Designing a nanobody against a UPF0033 domain-containing protein

The target, a UPF0033 domain-containing protein or one domain of it: MAEQKVDVKGETCPVPLVEARKALRKAAPGDIVEIEGTHPASKKEIPMAVEALGLELVDIQEKNGVWTIKIRK

The starting nanobody, numbered sequentially rather than by an antibody scheme: DVQLVESGGGLVQPGGSLRLSCAASGDTSNIDIIGWYRQAPGKQRELVATILDGGYPAYADSVKGRFTISRDNAKNTVYLQMNSLRPEDTAVYYCNADEDSEEDEDIEYWGQGTLVTVSS

Structure prediction before any mutation:
Amino acid sequence: MAEQKVDVKGETCPVPLVEARKALRKAAPGDIVEIEGTHPASKKEIPMAVEALGLELVDIQEKNGVWTIKIRK
Amino acid sequence: DVQLVESGGGLVQPGGSLRLSCAASGDTSNIDIIGWYRQAPGKQRELVATILDGGYPAYADSVKGRFTISRDNAKNTVYLQMNSLRPEDTAVYYCNADEDSEEDEDIEYWGQGTLVTVSS
């Protein structure tokens, strides 16, 4: 299993979601895609999109205004 | 290959509405991201709305609550309903589709654009 990190700090909706989807496109089944960003609306939006795609939300955290979301393909 | 054709642009007064259409033809089975971009004169192209292959829509803050993206899979068409239009929405609007390619690059398709002018 591989892990891919996507940095979208400073980006606003819907760019973080689009970048996450692009990374998920390249991931193999079972891989982890980790998205790191700062836009509050995207932190709420990405988990909903993950559910709509039928993928697993592994973890969501925030520290010092930087959130991290891990998605399993 | 995929071809995208936009339509629905025009001249509209502030506060008005327009619906843009993006009709896709060709093999769309691997399209996972469809979006609407806009570019005003002298500015960079910006993503304003997107819809994922799971049907989830997302919007730029500047258009949230005013624009709605939707998809009709039977017609292979994506719509952008634009309400409460403002002069700053004036731009050429482009439809964009991203294709899942396992080769060396993501493949993007672009339409030729449709002009939206919001002016009294």

The site is mostly helical. The target offers a nonpolar patch (Pro14, Leu17, Val18, Met48, Ala49, Ala52 and Leu53) and a basic strip (Arg21, Lys22, Arg25 and Lys26). The nanobody meets the patch mainly with CDR2, and the strip with aspartates from all three CDR loops. Every structure and outcome here is computed, and none is measured. Each round starts from the best design so far and is compared with it. Substitutions are always in the binder.

1. Is binding better after Glu99Asp, or not? It is predicted to be worse. Glu99, in CDR3, only grazes target Arg25, and the shorter Asp has no lasting contact. Contacts are traded elsewhere: binder Asp100 gains a salt bridge to Arg25, for example, but Asp98 loses one to target Lys22 and Asp61 loses its hydrogen bond to target His39. The effect seems indirect, and Glu99 stays.

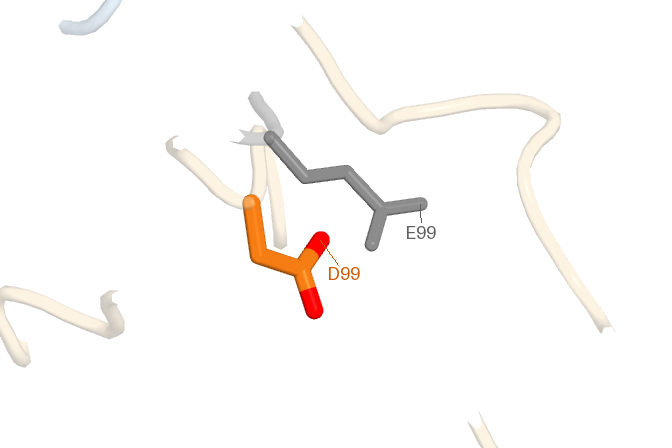
Glu99Asp, with the old side chain gray and the new one orange; target residues, blue in these close-ups, are too distant to be drawn here. Here and below, any dashes link polar atoms that lie close in one sampled model; the text goes by what most predictions agree on, which may be fewer bonds.

2. Would dropping Asp53Phe from the panel mean missing a better binder? No, predicted binding declines. Asp53, in CDR2, forms a salt bridge with target Arg21, whereas Phe merely brushes Arg21 and Leu53. Binder Asp32 and Tyr56 also lose some packing. The ring apparently gives up a charge pair without finding a snug place in return.

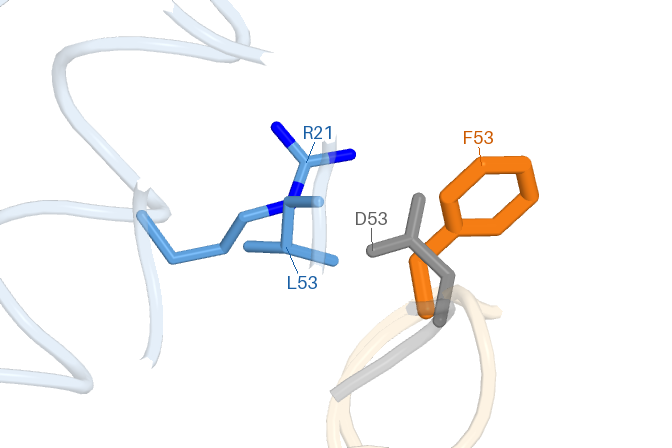
Asp53Phe with target Arg21 and Leu53.

3. Does Thr50Asp hurt or help binding? It hurts badly in the prediction. Thr50, in CDR2, rests against target Pro14 and Val18, and with Asp there the binder cannot be placed reliably. The likely cost is pressing a carboxylate, which needs water or a polar partner, against nonpolar surface.

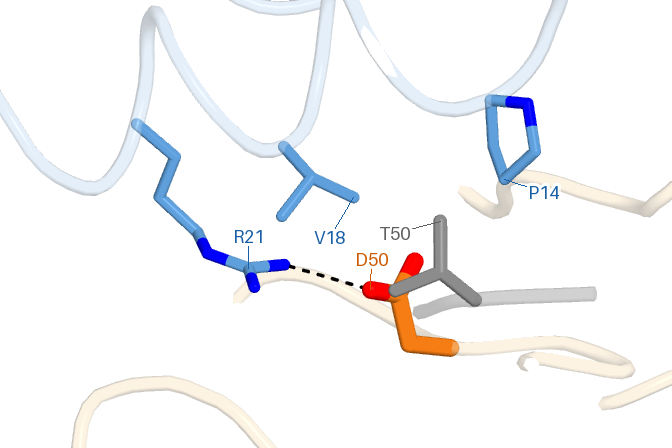
Thr50Asp with target Pro14, Val18 and Arg21.

4. Is binding better after Ile33Lys and Tyr56Leu together? No, it is predicted to be far worse, with no dependable arrangement of the complex. Ile33, in CDR1, lies against target Val18 and Arg21, while Tyr56, in CDR2, spans Leu17, Glu45, Met48, Ala49 and Ala52. Lys may be repelled by the basic strip, and Leu may cover too little surface, but their effects cannot be separated.

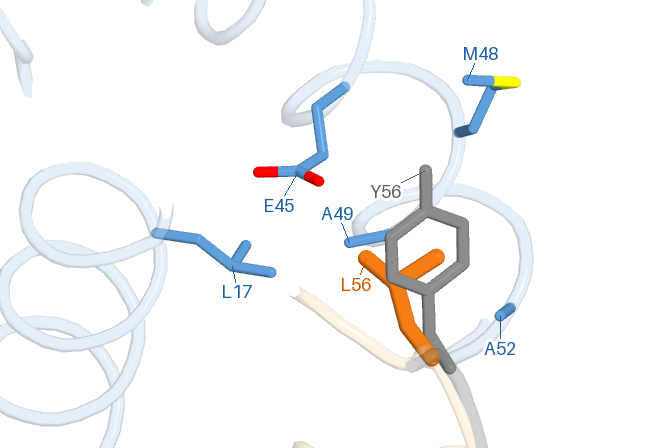
Tyr56Leu, laid onto the earlier design's pose, with target Leu17, Glu45, Met48, Ala49 and Ala52.

5. Would leaving out Glu108Thr cost us a better binder? No, it is expected to bind about the same. Glu108, in CDR3, hardly reaches target Lys22, and Thr makes no consistent contact. This peripheral charge seems to contribute little, and the substitution is not kept.

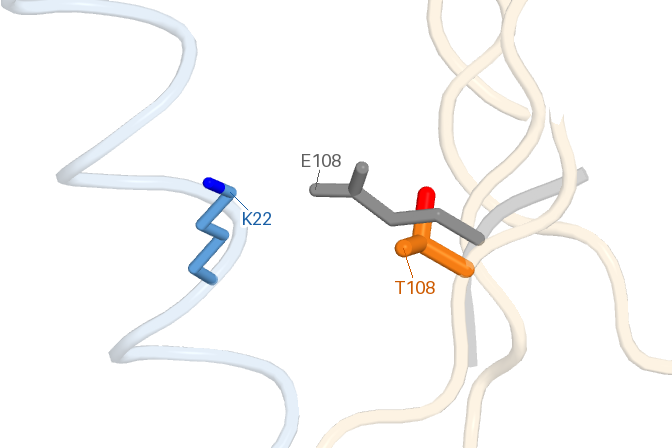
Glu108Thr with target Lys22.

6. Does Ile33Asp hurt or help? Neither, by the prediction. Ile's packing against target Val18 and Arg21 gives way to salt bridges with Arg21 and Arg25. Among other shifts, binder Asp53 loses its bridge to Arg21 and Asp98 its bridge to Lys22. The gains and losses plausibly cancel, and Ile33 remains.

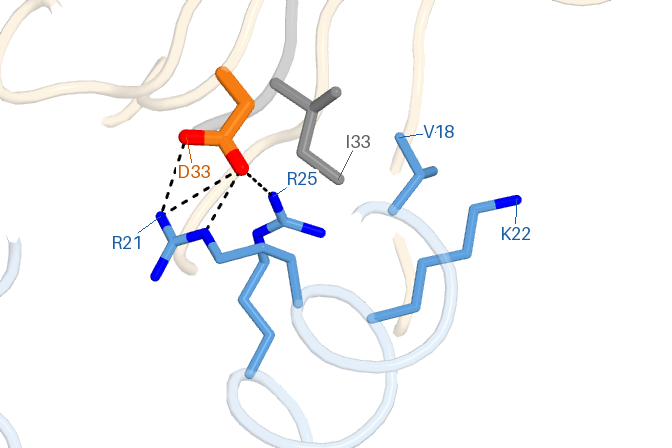
Ile33Asp with target Val18, Arg21, Lys22 and Arg25.

7. Is binding better after Ile33Lys with Gly54Gln, or not? The modelled binding is much worse, and no trustworthy pose emerges. Gly54, in CDR2, only skims target Leu53, so Gln might crowd that spot. Ile33Lys also appears in round 4, which casts suspicion on a positive charge beside target Arg21, though it is never tested alone.

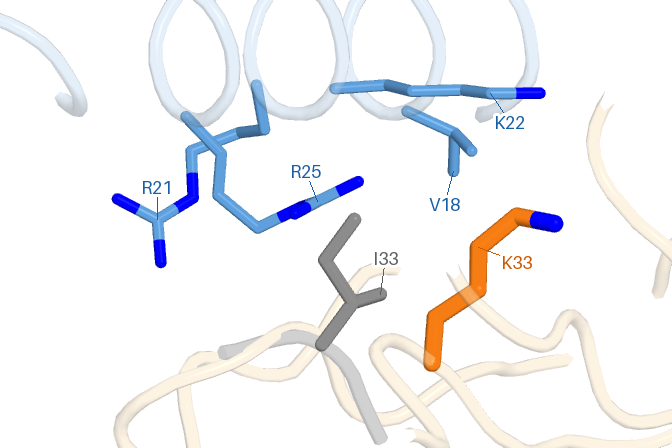
Ile33Lys with target Val18, Arg21, Lys22 and Arg25.

8. If we skip Ile33Ala, do we miss a better binder? No, computed binding falls. Ala loses steady contact with the target, binder Thr50 comes away from Pro14 and Val18, and Asp32 stops packing against Arg21. Position 33 seems to need either Ile's nonpolar bulk or Asp's compensating salt bridges, and Ala supplies neither.

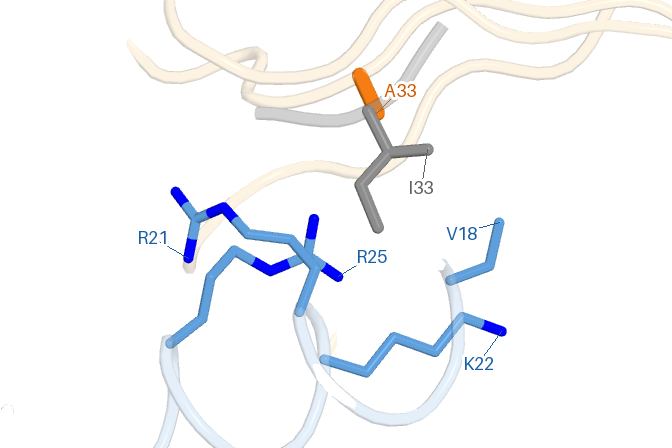
Ile33Ala with target Val18, Arg21, Lys22 and Arg25.

9. Does Leu52Met hurt or help binding? It is predicted to hurt. Leu52, in CDR2, sits against target Leu17 and Arg21. Met keeps both and adds Val18, while binder Asp98 loses its salt bridge to Lys22. Wider contact brings no benefit here, perhaps because the flexible Met fits less well than the branched Leu.

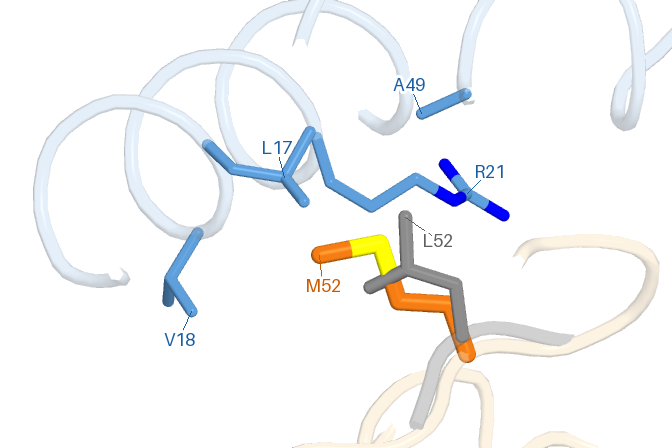
Leu52Met with target Leu17, Val18, Arg21 and Ala49.

10. Is binding better after Asp100Ser? Not better; the prediction is essentially unchanged. Both Asp and Ser at this CDR3 position lean on target Arg25 without a salt bridge, so the charge appears dispensable. The best design so far retains Asp100.

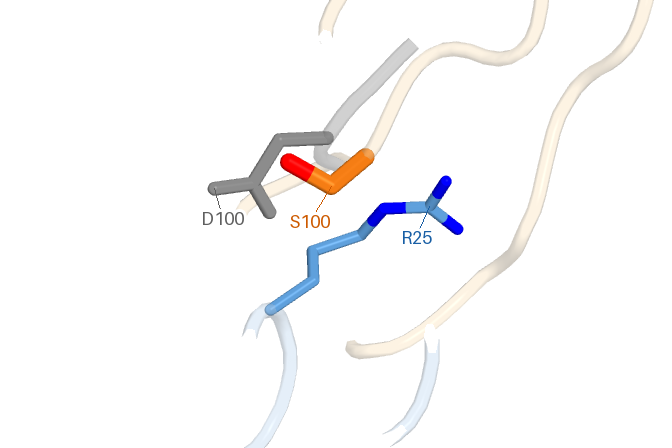
Asp100Ser with target Arg25.

11. Would dropping Gly54Ala mean missing a better binder? No, it should bind about the same, according to the model. Where Gly scarcely meets target Leu53, Ala nestles against Ala52 and Leu53. There seems to be room for a methyl group but little reward for it, and Gly54 stays.

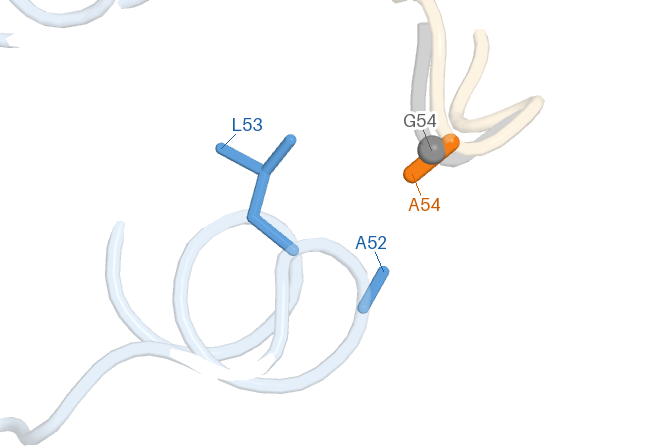
Gly54Ala with target Ala52 and Leu53.

12. Does Asp98Asn hurt or help? It helps predicted binding and is carried forward. Asp98, in CDR3, forms salt bridges with target Lys22 and Arg25, while the neutral Asn makes only glancing contact with them. The contacts do not explain the gain. One possibility is that this very acidic loop benefits from less internal repulsion.

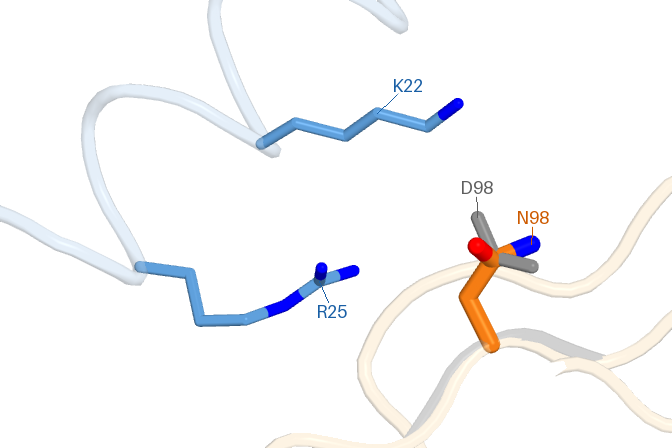
Asp98Asn with target Lys22 and Arg25.

13. Is binding better after Tyr56Phe and Ile107Ala, or not? Better, yes, in the prediction, and both join Asn98 in the best design so far. In the preceding design, Tyr56 covers target Leu17, Met48, Ala49 and Ala52; Phe covers these and Glu45 too. Position 107, in CDR3, has no steady target contact as Ile or Ala. Shedding a hydroxyl may suit the largely nonpolar patch, but neither substitution can be credited alone.

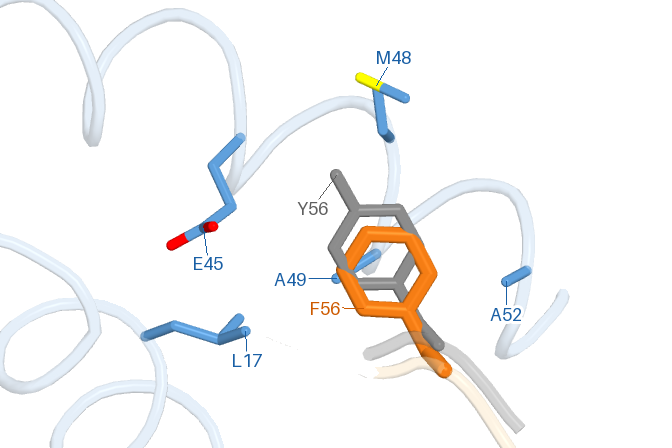
Tyr56Phe with target Leu17, Glu45, Met48, Ala49 and Ala52.

14. Would omitting Asp53Phe on this new background mean missing a better binder? No, predicted binding drops sharply. The salt bridge to target Arg21 disappears again, and Phe only grazes Leu53. Binder Ile33 also loses contact with Val18, and a new backbone hydrogen bond from Glu99 to target Arg25 evidently does not compensate.

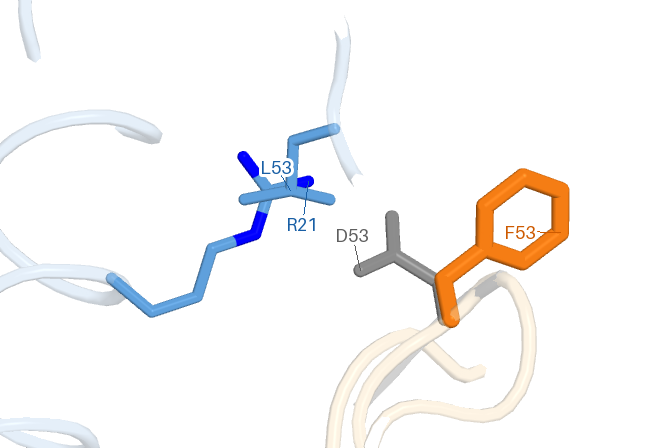
Asp53Phe with target Arg21 and Leu53.

15. Do Thr50Trp and Phe56Thr together hurt or help? They hurt severely in the model, which finds no convincing pose. Trp may be too large for Thr50's place against target Pro14 and Val18, and Thr too small to replace the ring lying across Leu17, Met48 and their neighbors. Either or both could be responsible.

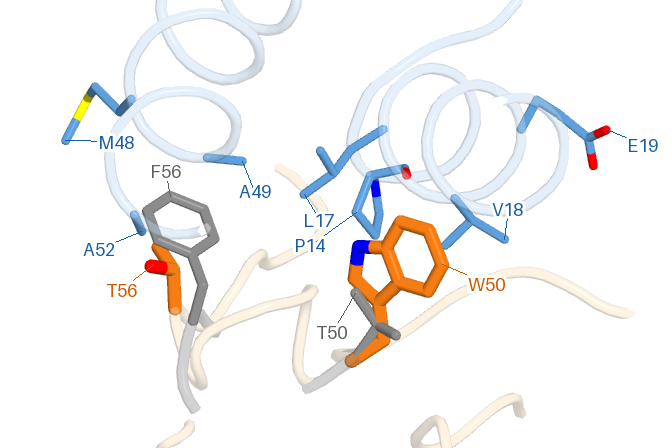
Phe56Thr and Thr50Trp, laid onto the earlier design's pose, with target Pro14, Leu17, Val18, Glu19, Met48, Ala49 and Ala52.

16. Is binding better after Leu52Val? No, it is predicted to be far worse. Val still touches target Leu17 and Arg21, as Leu does, so the contacts alone do not account for the drop. The shorter side chain may fill the space between them poorly.

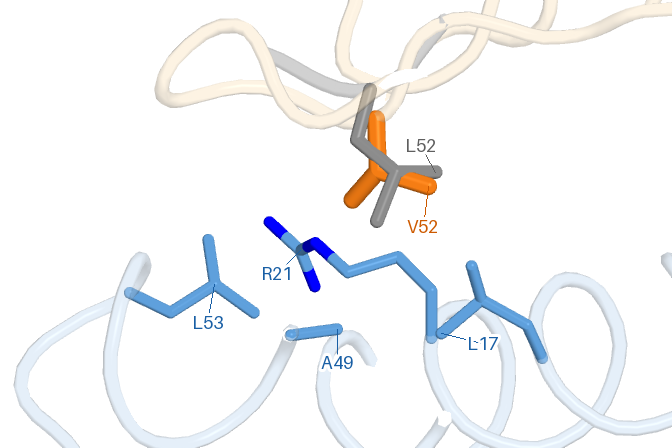
Leu52Val with target Leu17, Arg21, Ala49 and Leu53.

17. Would setting aside Ala58Pro lose us a better binder? No, computed binding declines steeply. Ala58, in CDR2, sits against target Glu45, and with Pro the binder's placement becomes uncertain. Proline restricts the backbone and lacks an amide hydrogen, so it may distort the segment carrying Phe56.

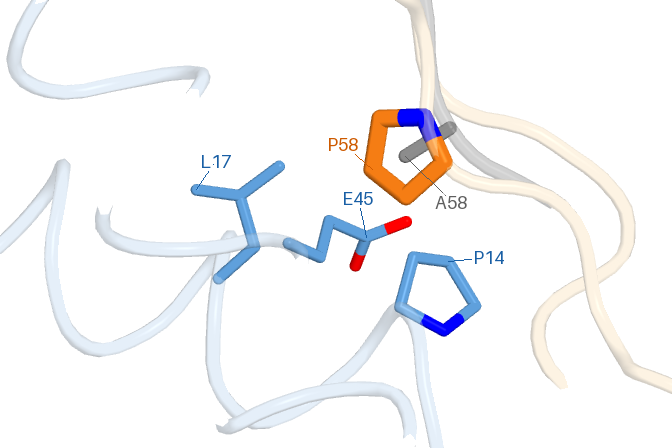
Ala58Pro, laid onto the earlier design's pose, with target Pro14, Leu17 and Glu45.

18. Does Glu99Gln hurt or help binding? It is predicted to help, and it enters the best design so far. Glu and Gln both just brush target Arg25, so direct contacts offer no explanation. Gln keeps the length and removes the charge, whereas Asp in round 1 does the reverse. Less crowding of negative charge in CDR3 is again a possible reason.

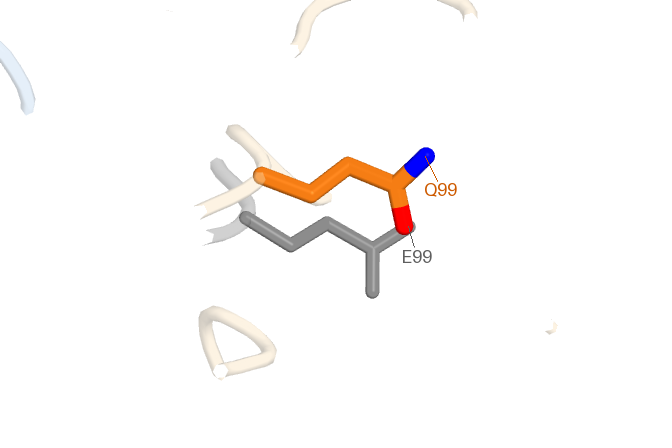
Glu99Gln, with no target residue near enough to be drawn.

19. Is binding better after Leu52Ile, or not? Not better; it is predicted to be about the same. Ile keeps contact with target Arg21 but trades Leu17 for Leu53, and binder Phe56 loses Ala52. A branched side chain of Leu's size seems to serve where Met and Val fall short. Leu52 stays.

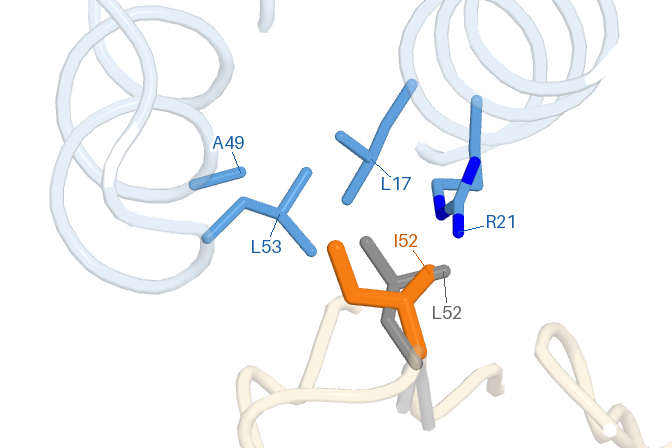
Leu52Ile with target Leu17, Arg21, Ala49 and Leu53.

The best design overall comes from round 18 and carries Tyr56Phe, Asp98Asn, Glu99Gln and Ile107Ala. It is predicted to bind far better than the starting nanobody, and its interface is modelled with confidence.

Its sequence: DVQLVESGGGLVQPGGSLRLSCAASGDTSNIDIIGWYRQAPGKQRELVATILDGGFPAYADSVKGRFTISRDNAKNTVYLQMNSLRPEDTAVYYCNANQDSEEDEDAEYWGQGTLVTVSS

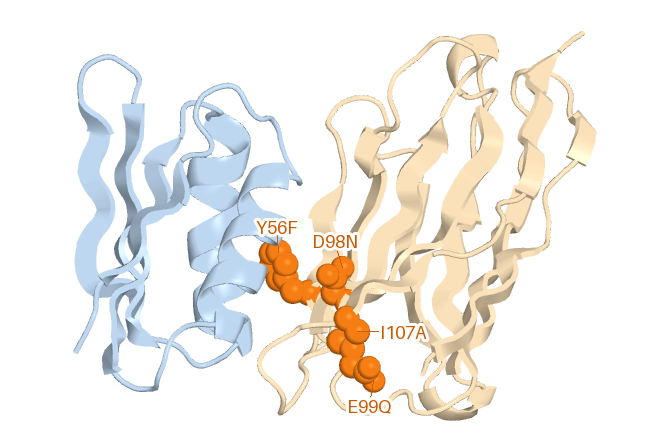
The final complex, with the target pale blue, the binder pale orange and side chains that differ from the start as orange spheres.

What does this target want from a binder? On its nonpolar patch, the predictions favor well-fitted side chains: an aromatic ring at binder position 56, with Phe in the best design, Leu or Ile at 52, Thr at 50 and Ala at 58. Binder Ile33 covers target Val18 and Arg21, though Asp does about as well there. The unvaried framework residues Leu47 and Asp61 add packing around target Pro14 and a hydrogen bond to His39.

On the basic strip, the predictions favor well-placed acids over sheer negative charge. Binder Asp53 pairs with target Arg21, and the unvaried Asp32 with Arg21 and Arg25 and Asp106 with Arg25. Neutral amides are preferred at 98 and 99, while 54, 100 and 108 tolerate the modest changes tried. The predictions argue against Asp at 50 or 99, Ala at 33, Met or Val at 52, Phe at 53 and Pro at 58. Lys at 33, Trp at 50, Gln at 54 and Leu or Thr at 56 also look risky, although each is seen only alongside another substitution.